Antibody side chains against a Bacteroidota anti-sigma factor antagonist

The target, an anti-sigma factor antagonist from Bacteroidota (possibly one domain of it): MDVEKENFSDVMVLTLVAKDANLSRSDIFKEYVFEEIESGESNIVISFENVEYLDSSFLGALVAILKKLTPIGGKLVLVELNNDIQNLFELTRLDKIFIIRNSVDSAYIEFKK

The starting antibody Fv: VH: DVQLQESGPSLVKPSQTLSLTCSVTGDLINIDIWSWIRKFPGNRLEYMGYVFLGEFPKYNPSLKSRISITRDTSKNQYYLDLNSVTTEDTATYYCANRRFKYWGQGTLVTVSA VL: DIVLTQSPATLSVTPGNSVSLSCRASQSVGSRLHWYQQKSHESPRLLIKFMNMRDSGIPSRFSGSGSGTDFTLSINSVETEDFGMYFCQQRNQFPYTFGGGTKLEIK

A model of the two together, with the target as the first chain:
Amino acid sequence: MDVEKENFSDVMVLTLVAKDANLSRSDIFKEYVFEEIESGESNIVISFENVEYLDSSFLGALVAILKKLTPIGGKLVLVELNNDIQNLFELTRLDKIFIIRNSVDSAYIEFKK
Amino acid sequence: DVQLQESGPSLVKPSQTLSLTCSVTGDLINIDIWSWIRKFPGNRLEYMGYVFLGEFPKYNPSLKSRISITRDTSKNQYYLDLNSVTTEDTATYYCANRRFKYWGQGTLVTVSA
Amino acid sequence: DIVLTQSPATLSVTPGNSVSLSCRASQSVGSRLHWYQQKSHESPRLLIKFMNMRDSGIPSRFSGSGSGTDFTLSINSVETEDFGMYFCQQRNQFPYTFGGGTKLEIK
Repeated sequence: MDVEKENFSDVMVLTLVAKDANLSRSDIFKEYVFEEIESGESNIVISFENVEYLDSSFLGALVAILKKLTPIGGKLVLVELNNDIQNLFELTRLDKIFIIRNSVDSAYIEFKK
Repeated sequence: DVQLQESGPSLVKPSQTLSLTCSVTGDLINIDIWSWIRKFPGNRLEYMGYVFLGEFPKYNPSLKSRISITRDTSKNQYYLDLNSVTTEDTATYYCANRRFKYWGQGTLVTVSA
Repeated sequence: DIVLTQSPATLSVTPGNSVSLSCRASQSVGSRLHWYQQKSHESPRLLIKFMNMRDSGIPSRFSGSGSGTDFTLSINSVETEDFGMYFCQQRNQFPYTFGGGTKLEIK
């Protein structure tokens, strides 16, 4: 899975460059993010602006990323989810675990708490 | 949807400061990182820079210390100041979001004596 | 800075025919190459993001392709509304840069 990395101040924004975030991509993406965390990144935004479909394997990867960030005081914010993906998070109750915002700008305030 | 509108003087004298405002209207929840771009006579586009959260600017090195991009969150306005202008700064100035999906209409600024 | 060279500078085409516009980068930009259309007296319009992904609402006659340094925008069966300027943009390395543009005009 191709991922665009942008740094805004101390926030790393990762944009998924794919329409489908599925099983074939989930482990590769997770390991990419784990390497960034181990290199010192702790304030991470993941943008779904290009993503039309997301499955349970990718949800598992997101949970693993969150679990790796929590012990080091890091934060994960998900942005730009389409309505179908938003509904998937609500149906699975993962909207109660993840911080979801509309934009990168609105996501930044979560890193000031 | 988000709408952007540039405003400011259409004529500026050499050595003065060019000051422009980008006013953002529409769904405030979709406010993103805002950039300034200019188009010179002859259709050459130049990315000028952005401001993140009104606090963290990043500028094209070609503009060095001449440029300032700021934000007034209470008015949903972003500002461009370009110091010490010359006739080579004559251009149409645009504001746009991080992804260059939403653009203002553009405002022509002529620098002449 | 990464230089983007667009060719040709002007491309004359009869509506209904297909065209290809070239954008070459001075160094690899991966897939972080985007295409814009700008008609007279209008703002730029995003067509293709990330090399080959059409933005929402863009007709399927527009497509993008390429690799690292060599990119192509294709327009199948050009329509009269397609005439105007086309710009490529890289966002792989700051400062972001644009190509010099290709003018698509009626033959």

The site combined an acidic patch (D2, E4, E6, E49), a nonpolar surface (F8, V104, Y108) bordered by D105, and loop residues V17, A18, K19 and N50. At the start, the heavy chain (HC) covered the nonpolar surface, mainly with CDR-H2, and reached the acids with CDR-H3. The light chain (LC) lay over D2, E4 and the loops.

Antibody residues carry HC or LC and are numbered sequentially along each chain; unprefixed residues belong to the target. All structures were computed, and every verdict on binding is a prediction from the modeled interface rather than a measurement.

Round 1. HC F52W + LC R91Y was expected to reduce affinity sharply relative to the start. HC F52, in CDR-H2, had nestled against F8, V104 and Y108, while LC R91, in CDR-L3, had only grazed E4. The variant could not be placed reliably, so its contacts were unknown. Extra bulk on the nonpolar surface or lost positive charge near the acids could have been responsible. The start remained the running best.

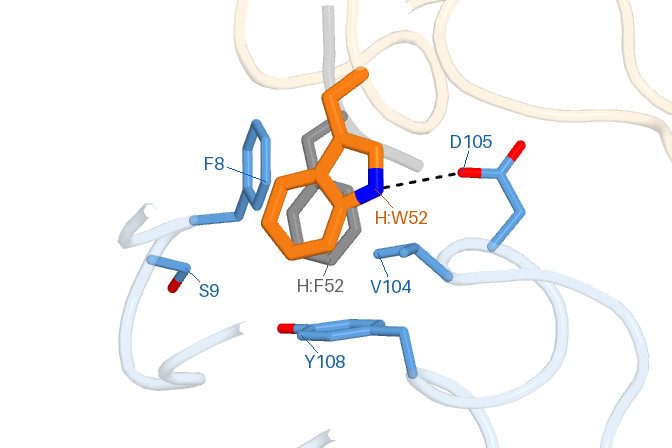
HC F52W beside F8, V104 and Y108, with the old side chain gray, the new one orange and target residues blue. Each close-up shows one of several predicted models, with close polar atoms joined by dashes; the text counts only contacts that most of the models share.

Round 2. HC F56Y + LC R32L was expected to enhance affinity and became the running best. In CDR-L1, LC R32 had formed a salt bridge with D2 and a hydrogen bond to the V3 backbone; leucine kept only the packing against E4. In CDR-H2, the new tyrosine retained S9 but lost Y108. Elsewhere, HC R98 lost its bridges to E49 and E80, and HC L53 its packing on D105. These losses did not explain the gain, but showed that an arginine paired with an acid can be dispensable.

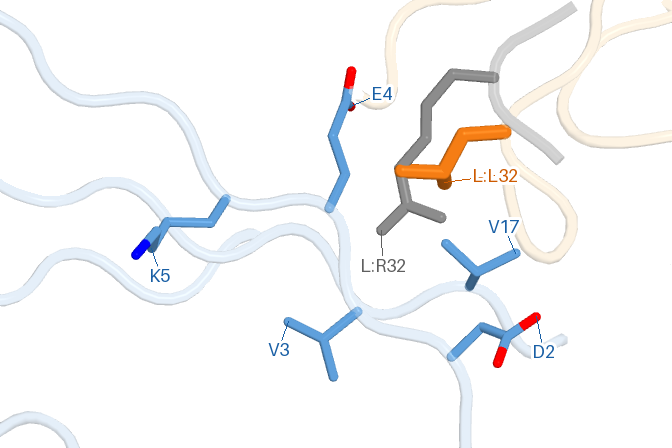
LC R32L with D2, V3 and E4.

Round 3. For HC I29V + HC I31D + HC R98K, a large drop in affinity was expected. HC R98, in CDR-H3, had both bridged to E6 and lain against F8, whereas lysine paired with E80 instead. In CDR-H1, the valine still brushed S103 and D105, and the aspartate lost isoleucine's faint contact with D105. Arginine's flat guanidinium group may suit a spot between an acid and an aromatic ring, although the added negative charge could also have hurt.

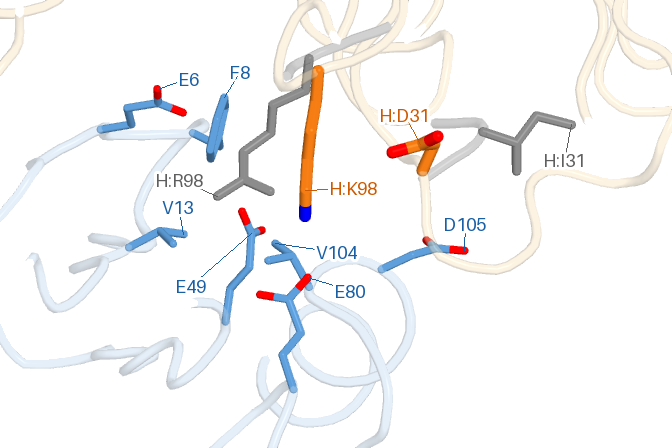
HC R98K and HC I31D with E6, F8, E80 and D105.

Round 4. HC R98N + HC R99Y + LC K49Y was expected to reduce affinity greatly. HC R99, also in CDR-H3, had bridged to E4, E6 and E49 and hydrogen-bonded to T15; framework residue LC K49 had just skimmed E49 and N50. No dependable binding mode emerged. Every swap removed a positive charge facing the acidic patch, which was a plausible cause.

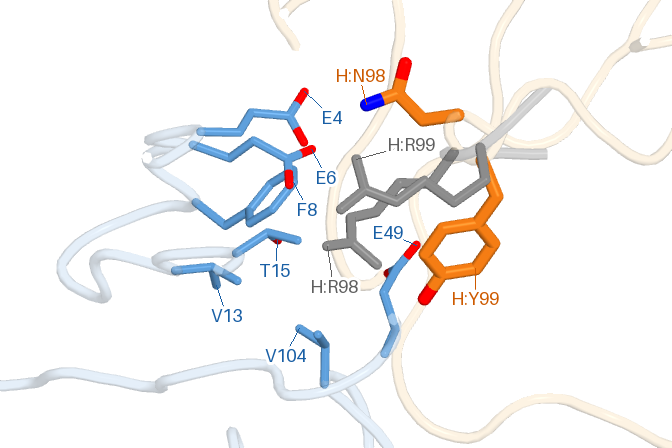
HC R99Y and HC R98N, laid onto the earlier design's pose, with E4, E6, F8, T15 and E49.

Round 5. Expected affinity fell steeply with HC L28V + HC F52Y + HC R98Q. HC L28, in CDR-H1, had made no lasting contact, and the variant's position on the target was uncertain. Glutamine could not reproduce the salt bridge from HC R98 to E6, and tyrosine added a hydroxyl to the ring that had met F8 and Y108. Either might have been costly.

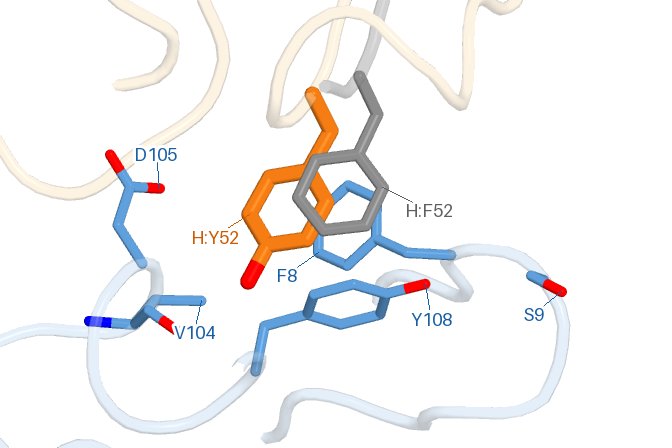
HC F52Y among F8, V104 and Y108.

Round 6. HC L53Y + HC R98K + LC R91L was expected to reduce affinity severely. In the running best, HC L53 of CDR-H2 rested on Y108 and LC R91 formed a salt bridge with E4. The variant gave no trustworthy complex. Leucine removed that bridge's positive partner and tyrosine needed more room. Lysine at HC 98 had now appeared in another losing design, hinting that charge alone was insufficient there.

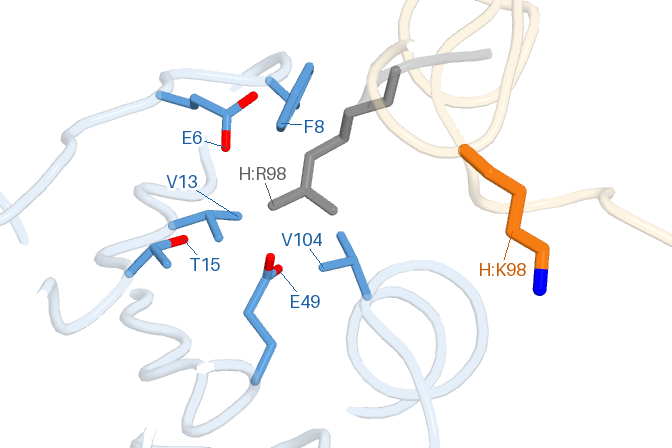
HC R98K, laid onto the earlier design's pose, with E6, F8 and E49.

Round 7. With HC I33V + HC F52W + LC F50V, affinity was expected to be much lower. Valine at HC 33, in CDR-H1, still touched F8. The tryptophan kept F8 and Y108, reached S9 and V11, and hydrogen-bonded to D105. In CDR-L2, however, LC F50 had spanned E4, V17 and N50, and valine retained only V17. HC R99 also lost its bond to T15, and HC D32 came near the like-charged E80. The tryptophan's extra contacts did not rescue the combination.

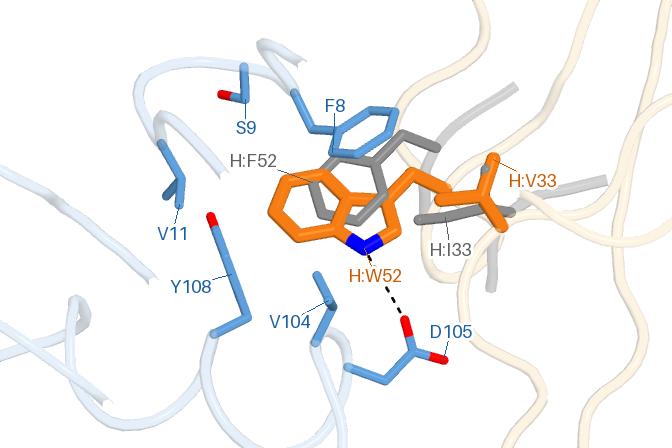
HC F52W and HC I33V with F8, S9, V11, D105 and Y108.

Round 8. HC D32G + LC G30S was expected to leave affinity about unchanged. HC D32, in CDR-H1, had pressed against D105, acid against acid, and glycine left only a glancing contact. In CDR-L1, serine added a hydrogen bond to D2 where glycine had made no steady contact. Both changes looked chemically sensible, and the contacts did not explain the flat result. The round 2 design stayed the running best.

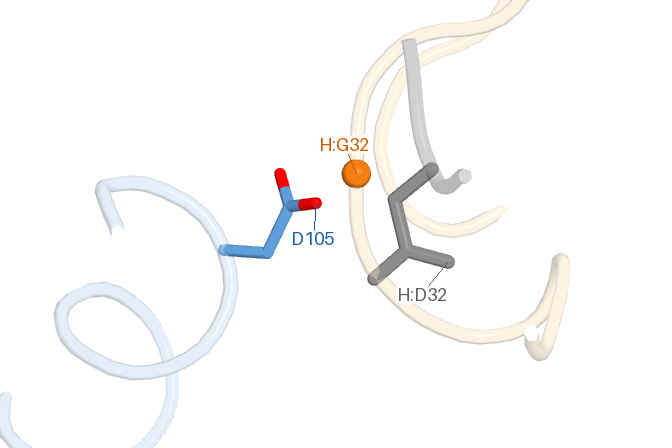
HC D32G next to D105.

Round 9. A large reduction in affinity was expected from LC F50K + LC R91H. The swaps removed the ring lying across E4, V17 and N50 and replaced the arginine bridging to E4 with a shorter, mostly neutral histidine. No reliable placement was found. Adding a lysine near the acids did not compensate, perhaps because LC 50 needed a broad packing surface.

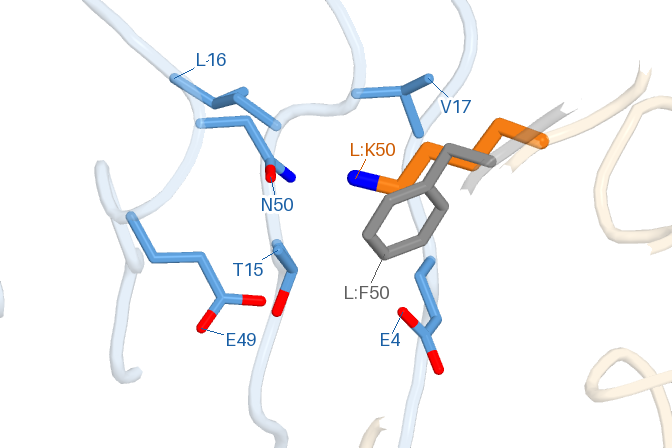
LC F50K with E4, V17, E49 and N50.

Round 10. HC I31N + LC S31L + LC K49Y was expected to reduce affinity substantially. The original residues had all been marginal: HC I31 by D105, LC S31 of CDR-L1 by D2 and V17, and LC K49 by E49 and N50. Such light contacts did not explain why the variant lacked a credible pose. Larger, uncharged side chains may have fitted poorly along the acidic edge.

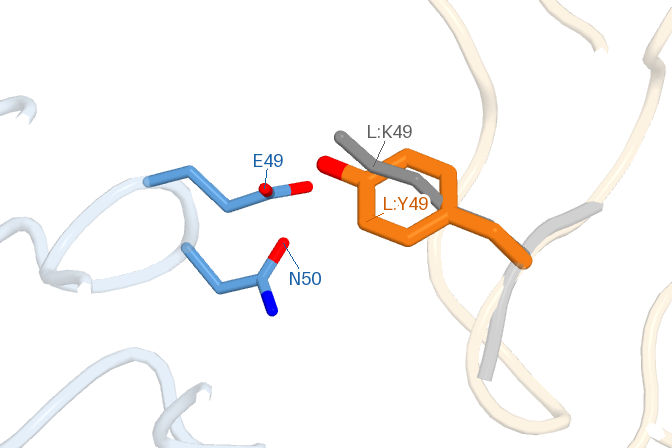
LC K49Y, laid onto the earlier design's pose, beside E49 and N50.

Round 11. HC Y50F + HC R99A brought a steep fall in expected affinity. At HC 50, in CDR-H2, phenylalanine kept the packing on F8 but lacked the hydroxyl that had bonded to the N7 backbone. Alanine gave up the bridges to E4, E6 and E49 and the bond to T15, which HC R98 took over. Dismantling the arginine's network was probably the greater cost, though the swaps were not tested separately.

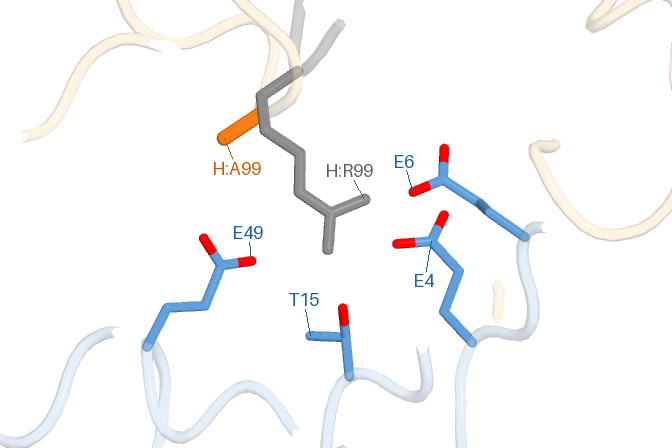
HC R99A facing E4, E6, T15 and E49.

Round 12. HC L28P + LC F50L + LC R91S was expected to reduce affinity drastically. The complex could not be modeled with confidence. Leucine kept LC 50 nonpolar but lacked the flat ring that had covered E4, V17 and N50, and serine could not replace the bridge from LC R91 to E4. Proline might also have distorted CDR-H1, even from a position off the interface.

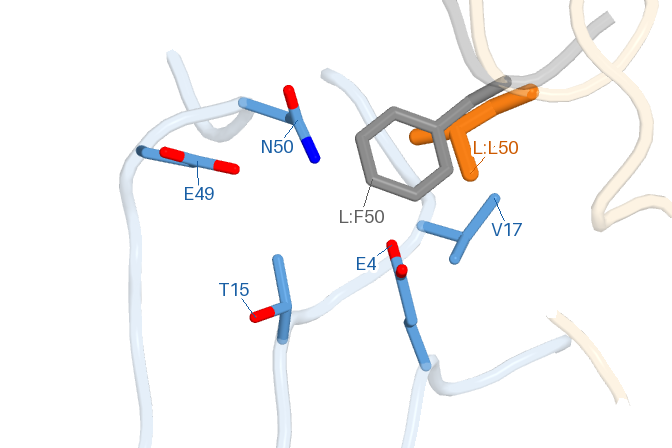
LC F50L with E4, V17 and N50.

Round 13. HC N30G + HC I31E + HC F100L was expected to enhance affinity, replacing the round 2 design as the running best. In CDR-H1, HC N30 had only brushed S103 and D105, whereas glycine formed a backbone hydrogen bond to S103. HC 31 remained barely in reach of D105, and HC 100, in CDR-H3, stayed off the target. Elsewhere, HC Y56 settled against Y108 and LC R91 gained a bridge to E6. The swaps may have helped by adjusting how the loops sat.

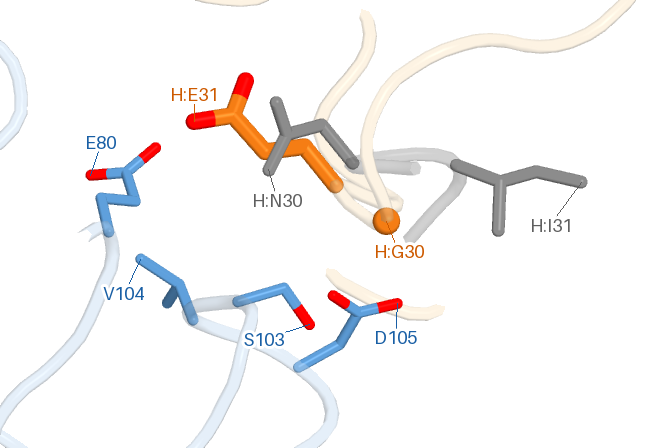
HC N30G and HC I31E near S103 and D105.

Round 14. HC E31S + HC D32N + HC R99K was expected to reduce affinity. The serine remained peripheral, the asparagine hydrogen-bonded to D105, and LC K49 gained bonds to E49 and N50. But lysine at HC 99 held only E4, losing E6, E49 and T15, and HC Y56 slipped off Y108. A single amino group apparently could not serve as many partners as arginine's guanidinium.

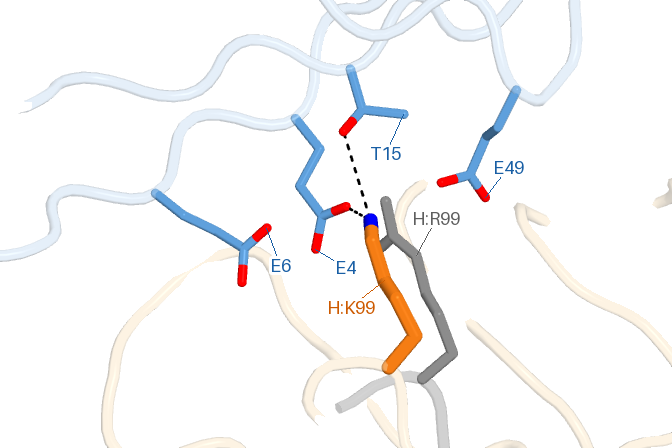
HC R99K with E4, E6, T15 and E49.

Round 15. HC I29S + HC D32G + LC G30S was expected to enhance affinity and became the running best. Neither residue at HC 29 made steady contact, and HC 32 only grazed D105 before and after. LC S30 hydrogen-bonded to D2, HC R98 gained a bridge to E4, and LC Y96 of CDR-L3 bonded to E6. HC D32G + LC G30S had been neutral in round 8, so the difference could have come from HC I29S, the round 13 swaps, or their interplay.

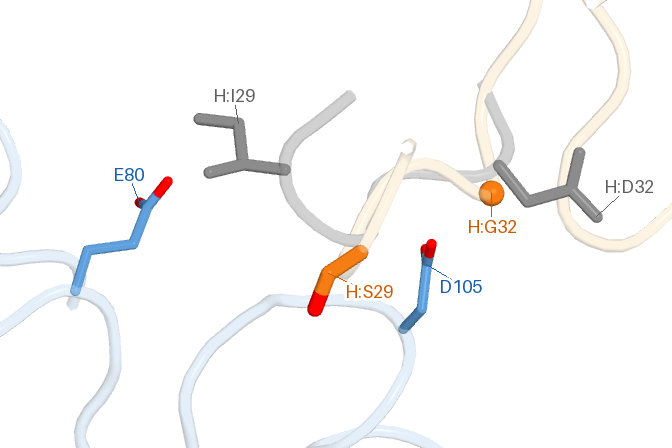
HC D32G and HC I29S with E80 and D105.

Round 16. Much weaker affinity was expected for HC R99W + LC S30T + LC S31I. Both serines had hydrogen-bonded to D2. Threonine kept a hydroxyl but added bulk, while isoleucine offered none. Tryptophan put a large neutral ring system where arginine had joined E4, E6, E49 and T15. The variant had no dependable pose, consistent with a poorer match to the acids.

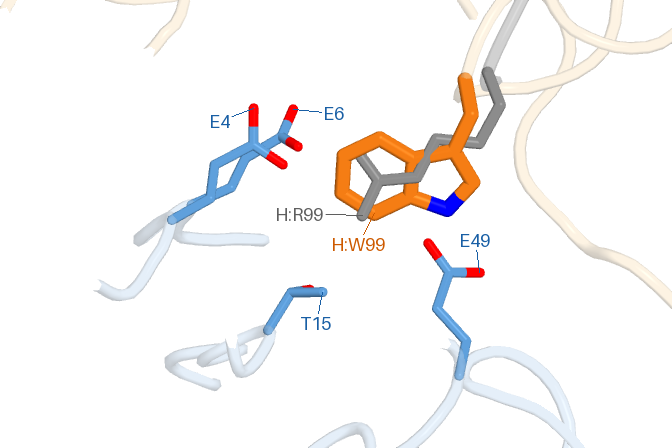
HC R99W beside E4, E6, T15 and E49.

Round 17. HC E31D + HC Y50L + LC K49W was expected to reduce affinity by a wide margin. Leucine still met F8 but lost the bond to the N7 backbone, as phenylalanine had in round 11. The aspartate and tryptophan made only slight contacts, like the residues they replaced. The links from HC R98 to E4, LC Y96 to E6 and LC M53 to K19 also disappeared, suggesting a wider disturbance.

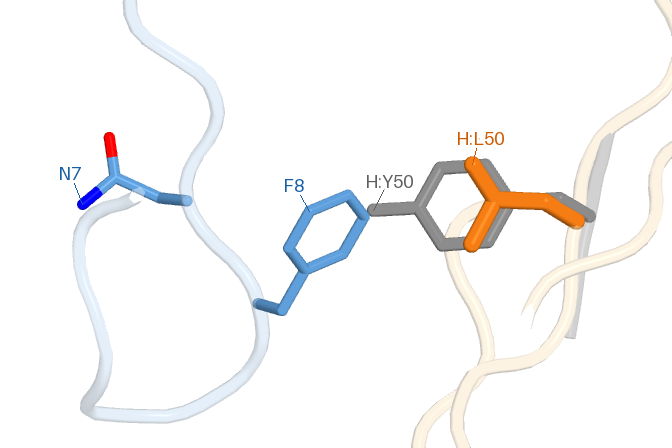
HC Y50L with N7 and F8.

The best design overall came from round 15 and was expected to have far higher affinity than the start, with a confidently modeled interface. It carried HC I29S + HC N30G + HC I31E + HC D32G + HC F56Y + HC F100L + LC G30S + LC R32L.

Its sequence: VH: DVQLQESGPSLVKPSQTLSLTCSVTGDLSGEGIWSWIRKFPGNRLEYMGYVFLGEYPKYNPSLKSRISITRDTSKNQYYLDLNSVTTEDTATYYCANRRLKYWGQGTLVTVSA VL: DIVLTQSPATLSVTPGNSVSLSCRASQSVSSLLHWYQQKSHESPRLLIKFMNMRDSGIPSRFSGSGSGTDFTLSINSVETEDFGMYFCQQRNQFPYTFGGGTKLEIK

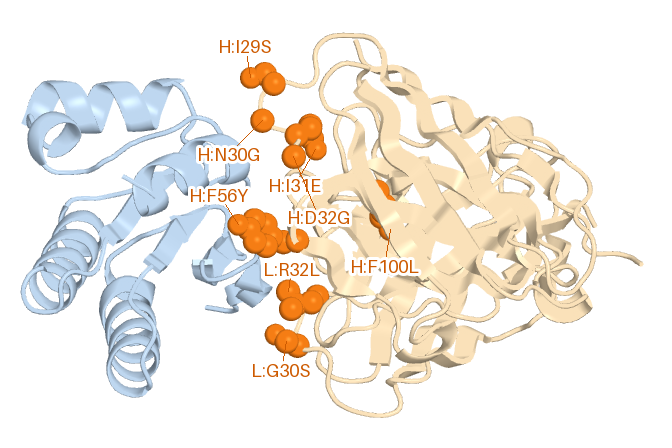
The whole final complex, with the target pale blue, the binder pale orange and side chains that differ from the start as orange spheres.

Because swaps always came in groups, the preferences at single positions were inferences. Against the acidic patch, the predictions favored arginine at HC 98, HC 99 and LC 91, supported by a hydrogen bond from LC Y96 to E6. Over F8, V104 and Y108, they favored the nonpolar and aromatic set HC I33, HC Y50, HC F52, HC L53 and HC Y56, with the HC Y50 hydroxyl reaching the N7 backbone. LC F50 and LC M53 covered the surface around V17 and N50. At the rim, the favored designs had serines at LC 30 and LC 31 for D2, leucine at LC 32 against E4, and glycines at HC 30 and HC 32.

The predictions argued against replacing the central arginines, even with lysine at HC 98 or HC 99. They also disfavored combinations that enlarged HC F52, removed the LC F50 ring or the HC Y50 hydroxyl, or put an aromatic residue at LC 49.